Interviewer: The target is an N-acetyltransferase from Microbacterium. Its site spans several strands and neighbouring loops, mixing hydrophobic and charged side chains.

The target sequence is: MSDELNVRVERGEDRYEVFLDDVPAGFTAFYTDEEGRTVFPHTQVDPAFKGHGVASILVERALEDEAKRGETIVPLCPFVAKYLREHEVPGLKVAWP

The starting antibody Fv is: VH: EVQLVQSGAEVKKPGESLKISCKGSGYSITKDLIGWVRQMPGKGLEWMGYIMIGLSLIRYSEKFKVQVTISADKSISTAYLQWSSLKASDTAMYYCARRKLNPDTNEGLNVWGQGTLVTVSS VL: DIVMTQTPLSLSVTPGQPASISCRSSQSLLLGYDTILLHWYLQKPGQSPQLLIYEASNRFSGVPDRFSGSGSGTDFTLKISRVEAEDVGVYYCMQNLDVPYTFGQGTKVEIK

Co-folded model of the target and the binder:
């Protein structure tokens, strides 16, 4: 008996999206500011997935990807900001607003 | 283009079991949220719960949690609502309704089945 | 539970005249920045409910433009600019921000 959910996070043009077994569950939006920093203004997870840790997984993977890209990020979204106050992301450069 | 087809009307006695169905037509409903809504005679709409068929995730209204079981068989794109022991107070119309999961748009319950009338009387 | 309160519960309208239905929620229905999880349904006599307005203000496909929705926060309005005979039935607002999803009590619209 195997009941494993495949969690996938994909970077698009203006957001990272999270999928559970290919069902879209949410996103964290981003844009590049004039200083070349990746700004995260808004995170939204479908209410049907509340209480399943989806938002934390989404943000964790998005920030890990930005760290790999060598980007400086700006956490305007309260959820992303809170995540960074509670967790370390190795190699991530953060410009606090 | 998406249709939800429900099983036919039921006339039952108190204490009997019952399982009614809601089947997606024209495509697989495994990426949808299928909800069940009760309407007692002459009354408004009451949400009972839903199932996300592809994830086997089920949520109940607390009012209905111990009264019914929601389930699905995704191989045939069918959701179910089930009673183990019907009461006269279960007499109502039962609708299934679909919510499409979409990251940008929430259309609520945007497709409804035709309803299944359940009558429970001695 | 989020309580949805509709007013009026019954409305009798002369054909061609406007109608307005109010829905209040016990808490904000805003998800994130700009998504409002409030929807309007019409149940015509003998029929299943049908979606009219989603996310407070967007008409669902095939819904005539005489129907419009507005509001934010906790106060929402459905307007029918000119009521027609086919518009009779019971109108419901519904939220799906949080489980359980909840409907208003319904507003019965009749032609007089």

How should I read the outcomes?

Designer: Structures and binding effects alike are a model's predictions, presumably sensible but not measured. Binder residues carry VH or VL and are numbered sequentially along each chain, without an antibody scheme; all other residues are the target's. Each step is compared with the parent sequence, the best design so far.

Interviewer: What does VH's partner chain make of VL Tyr33Phe, in CDR-L1?

Designer: Predicted affinity is about the same, so the parent sequence stays. Either ring rests against His42, which suggests the hydroxyl adds little.

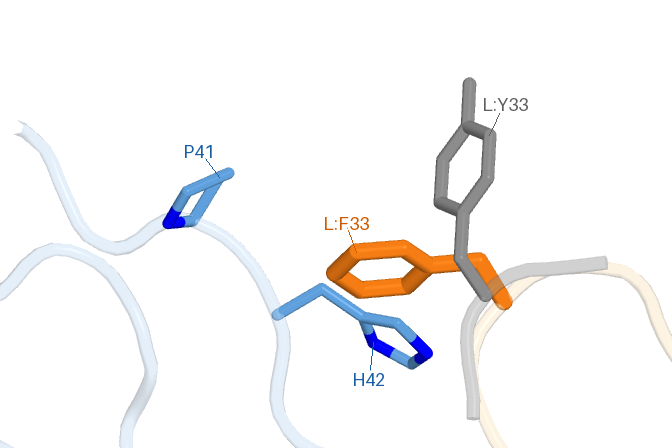
VL Tyr33Phe near Pro41 and His42, with the old side chain gray, the new one orange and target residues blue. In every panel, a dashed line is a polar contact in that particular model; only those that persist from model to model count as bonds in the text.

Interviewer: What about VH Arg99Glu, in CDR-H3?

Designer: Computed binding goes down sharply, and arginine stays. It forms a salt bridge with Asp46, whereas glutamate would bring like charges together. Repulsion is plausible, though this variant cannot be placed reliably on the target.

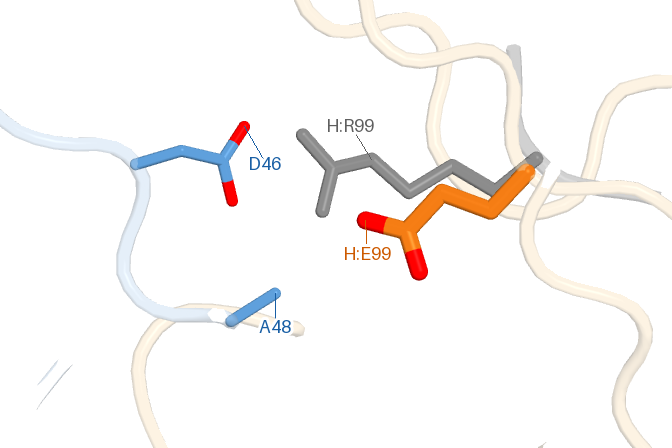
VH Arg99Glu laid onto the parent's pose, beside Asp46 and Ala48.

Interviewer: And VH Asp104Ala, in the same loop?

Designer: The modelled interaction hardly changes, so the substitution is left out. Alanine gives up a salt bridge to Arg15 and only grazes that residue, while VH Leu55 loses contact with Leu20. This charge pair seems to contribute little overall.

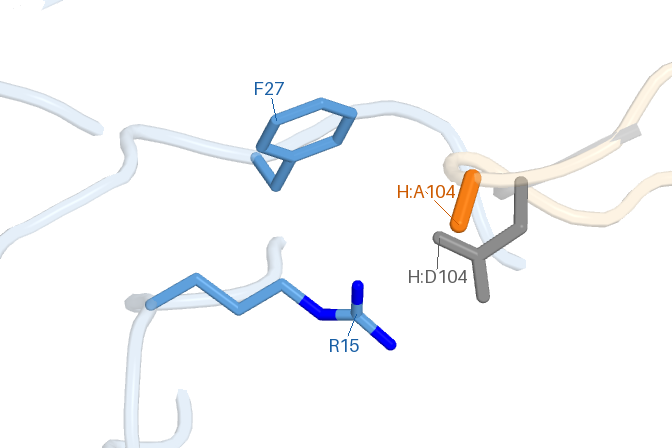
VH Asp104Ala with Arg15 and Phe27.

Interviewer: How does VH Met52Ile fare, in CDR-H2?

Designer: It is predicted to improve binding and enters the parent sequence. Methionine touches Ala48 and Phe49. Isoleucine keeps only Phe49, but VH Leu57 now meets that ring too. The shorter, branched side chain may let the loop settle around it.

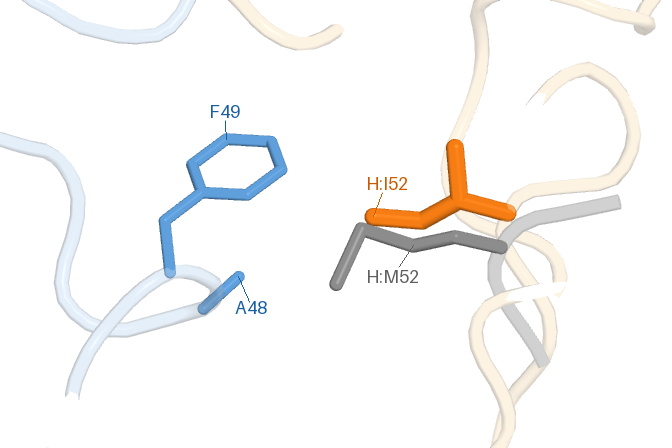
VH Met52Ile beside Ala48 and Phe49.

Interviewer: What happens with VH Pro103Phe, in CDR-H3?

Designer: Predicted affinity rises greatly, and phenylalanine is carried forward. Proline reaches only Pro24, while the aromatic ring lies against Glu17, Phe19, Pro24 and Gly26. Covering more of the strand surface probably explains the gain, and glycine, having no side chain, leaves room for a ring.

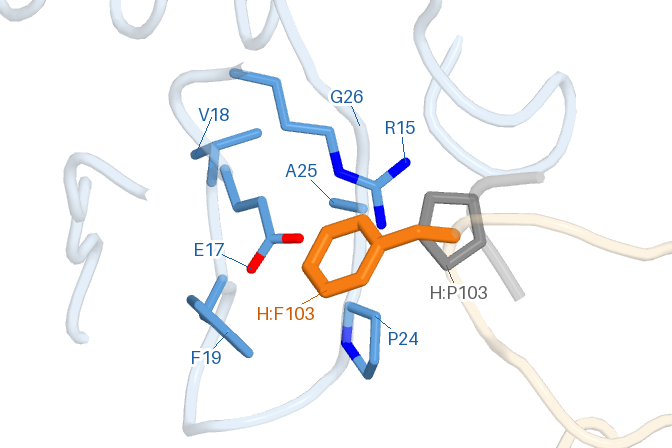
VH Pro103Phe among Glu17, Phe19, Pro24 and Gly26.

Interviewer: And VH Phe103Ile at that position?

Designer: Computed binding holds about level, so phenylalanine remains. Isoleucine keeps Glu17 and Pro24, trading Phe19 and Gly26 for Phe27. Elsewhere, VH Leu57 meets His52, and VL Tyr33 hydrogen-bonds to the Pro41 backbone. A bulky hydrophobic residue apparently serves here without being aromatic.

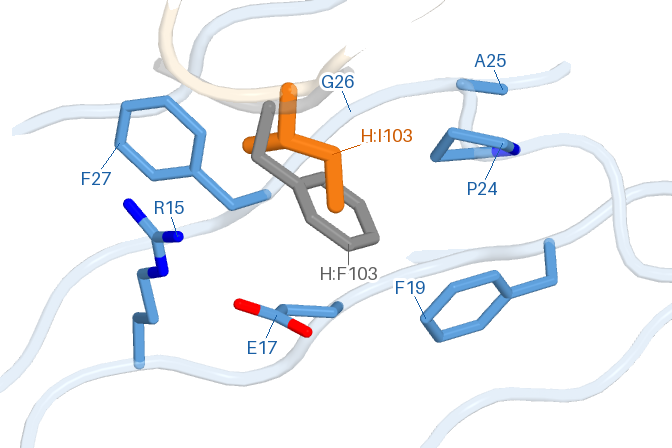
VH Phe103Ile with Glu17, Phe19, Pro24, Gly26 and Phe27.

Interviewer: What does VH Tyr50Leu do in CDR-H2?

Designer: It leaves predicted affinity essentially unchanged and is not adopted. Tyrosine only brushes Ala48 in this parent, so there seems little to lose. Leucine makes no lasting target contact, although VH Leu101 picks up Phe49.

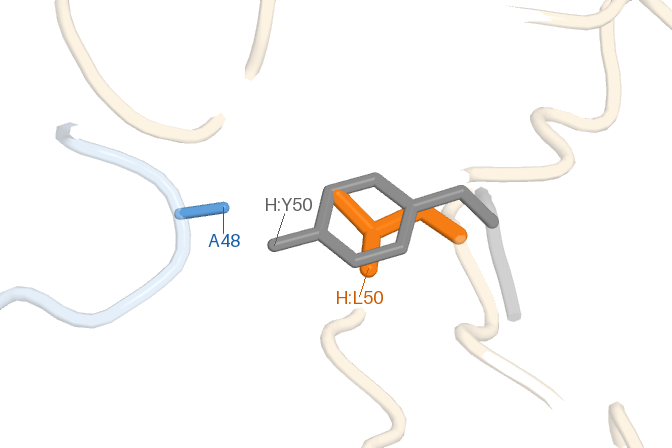
VH Tyr50Leu near Ala48.

Interviewer: How about VH Arg99Gly?

Designer: The modelled interaction gets much weaker, and the parent sequence stands. Glycine loses the Asp46 salt bridge. VH Lys31 and VH Leu101 also let go of Val23, and VH Phe103 of Glu17. New contacts, VH Leu101 with Phe49 and VL Leu37 with Pro47, do not compensate. Added loop flexibility may compound the missing charge.

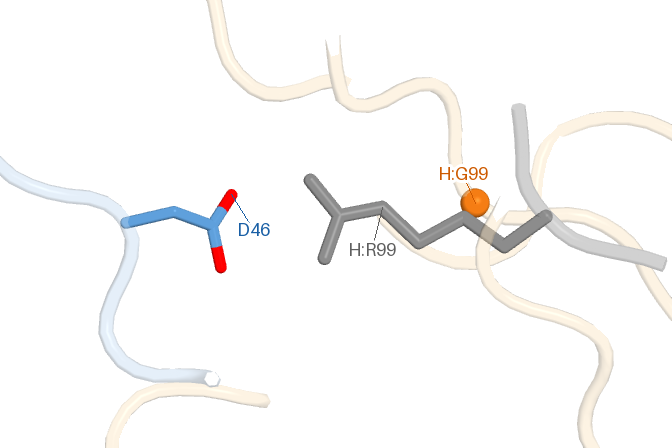
VH Arg99Gly beside Asp46.

Interviewer: Back in CDR-H2, what comes of VH Ile52Trp?

Designer: This step is predicted to impair binding, so isoleucine stays. Tryptophan reaches Leu20 and Val23 as well as Phe49, but VH Leu55 loses those same residues. The large ring appears to displace its neighbour, so a residue's added contacts need weighing against losses around it.

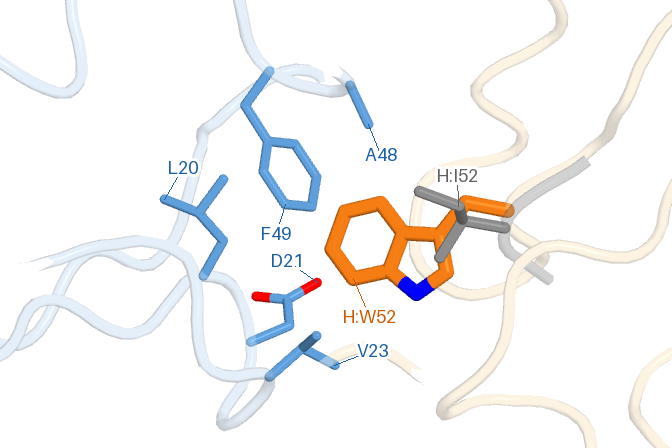
VH Ile52Trp with Leu20, Val23 and Phe49.

Interviewer: And VH Asp104Asn?

Designer: There is no clear shift in computed binding, and aspartate is retained. The neutral amide replaces the salt bridge to Arg15 with a hydrogen bond. As with alanine, the negative charge looks dispensable.

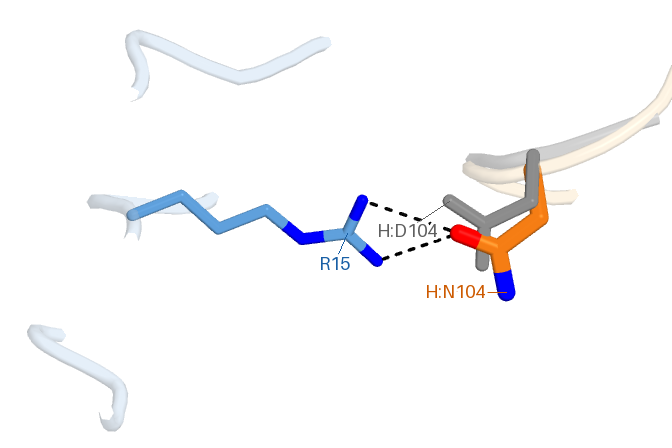
VH Asp104Asn beside Arg15.

Interviewer: What is the effect of VH Arg99Leu?

Designer: Predicted affinity falls, so the substitution is dropped. Leucine cannot pair with Asp46 and finds no stable partner on the target, though VH Leu101 gains Phe49. Hydrophobic bulk seems a poor replacement for the salt bridge.

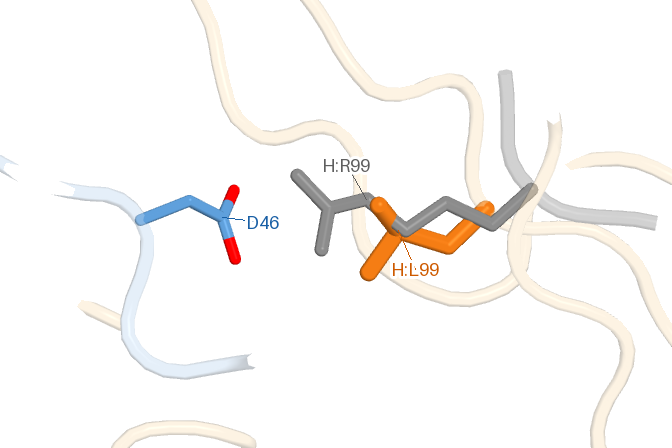
VH Arg99Leu near Asp46.

Interviewer: Where does VH Gly54Lys, in CDR-H2, lead?

Designer: The modelled interaction gets stronger, and lysine joins the parent sequence. Glycine scarcely reaches Asp21, whereas lysine hydrogen-bonds to its backbone and lies along Asp21 and Val23. Its long hydrocarbon stem and polar tip probably both help. Positive charge may also suit this acidic loop, although no salt bridge is predicted.

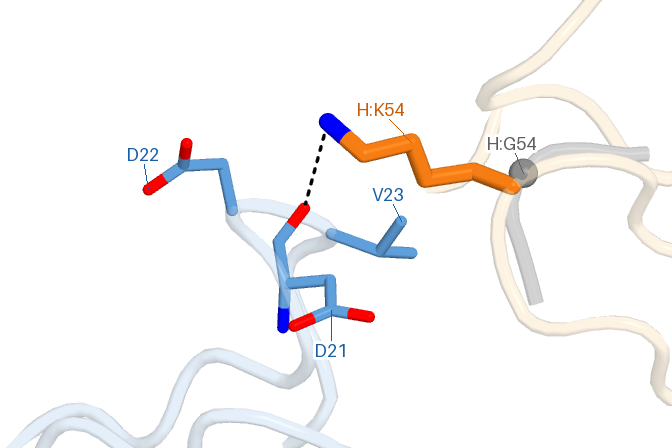
VH Gly54Lys with Asp21, Asp22 and Val23.

Interviewer: How does VH Phe103Ala compare?

Designer: Computed binding goes down steeply, and phenylalanine is kept. The ring's packing against Glu17, Phe19, Pro24 and Gly26 gives way to glancing contacts with Arg15, Glu17, Pro24 and Phe27. Alanine, like proline, is presumably too small to cover this patch.

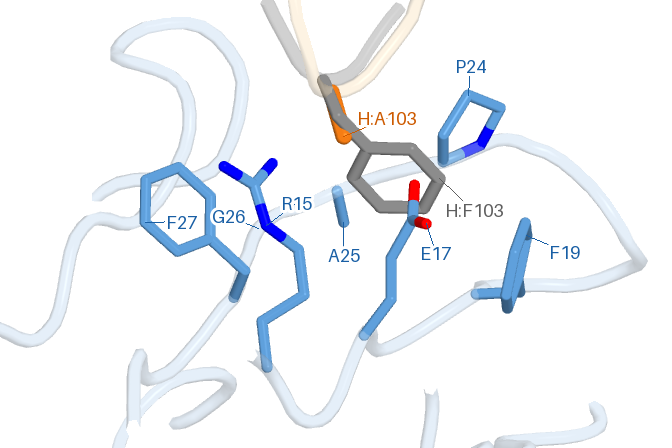
VH Phe103Ala among Arg15, Glu17, Phe19, Pro24, Gly26 and Phe27.

Interviewer: What about VH Arg99Trp?

Designer: It is predicted to impair binding severely, so arginine remains. Tryptophan leans on Pro47 but forfeits the Asp46 salt bridge. VL Leu37 replaces VL Leu31 against Pro47, while VH Arg59 gains packing with His52 and VH Leu101 with Phe49. Every replacement tried here removes the positive charge, the likeliest common cause.

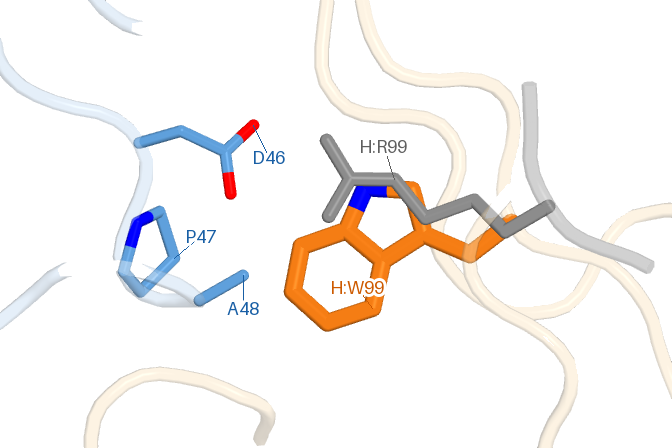
VH Arg99Trp beside Asp46, Pro47 and Ala48.

Interviewer: And VH Leu55Val, in CDR-H2?

Designer: Predicted affinity barely moves, leaving the parent sequence as it is. The shorter valine keeps Leu5, Leu20 and Val23 but no longer reaches Asp21 or Phe49. The remaining hydrophobic contacts may be enough.

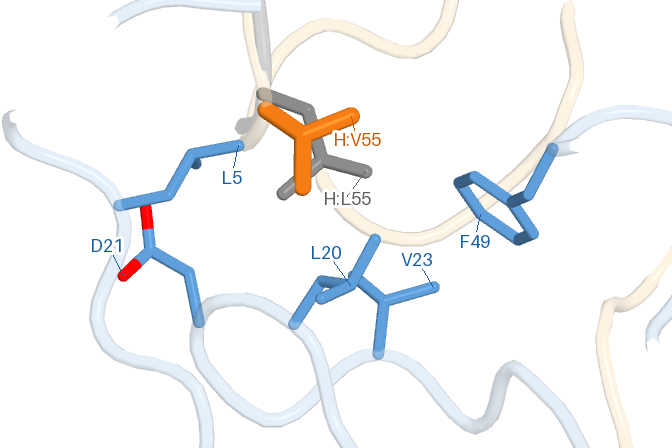
VH Leu55Val with Leu5, Leu20, Asp21, Val23 and Phe49.

Interviewer: Which design comes out best overall?

Designer: The one carrying VH Met52Ile, VH Gly54Lys and VH Pro103Phe. Its predicted binding is far stronger than the starting design's, and its interface is modelled with confidence.

Its sequence is: VH: EVQLVQSGAEVKKPGESLKISCKGSGYSITKDLIGWVRQMPGKGLEWMGYIIIKLSLIRYSEKFKVQVTISADKSISTAYLQWSSLKASDTAMYYCARRKLNFDTNEGLNVWGQGTLVTVSS VL: DIVMTQTPLSLSVTPGQPASISCRSSQSLLLGYDTILLHWYLQKPGQSPQLLIYEASNRFSGVPDRFSGSGSGTDFTLKISRVEAEDVGVYYCMQNLDVPYTFGQGTKVEIK

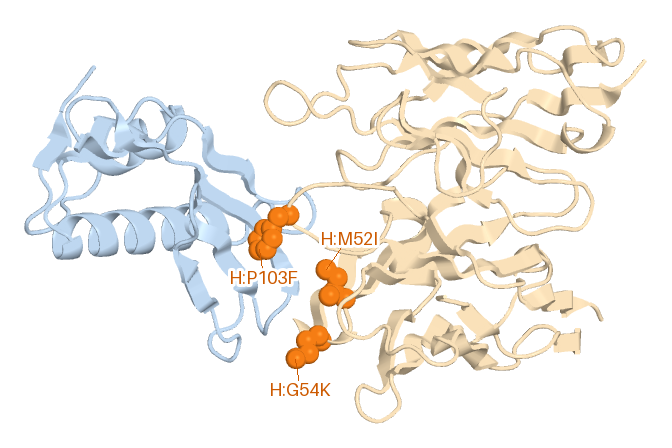
The final complex, with the target pale blue, the binder pale orange and side chains that differ from the start as orange spheres.

Interviewer: So what does this target want from a binder?

Designer: The predictions favor two anchors in CDR-H3: arginine at VH 99 to pair with Asp46, and a bulky hydrophobic residue at VH 103, phenylalanine or isoleucine, over the strands around Pro24. In CDR-H2 they favor isoleucine at VH 52 against Phe49, lysine at VH 54 reaching the Asp21 backbone, and leucine or valine at VH 55 against Leu5, Leu20 and Val23.

They are largely indifferent to the charge at VH 104 and the hydroxyl at VL 33. Leucine is tolerated at VH 50 in an earlier parent, though the final design's tyrosine there hydrogen-bonds to the Ala48 backbone. They argue against an acidic or uncharged residue at VH 99, a small one at VH 103, and a ring at VH 52 large enough to crowd its neighbours.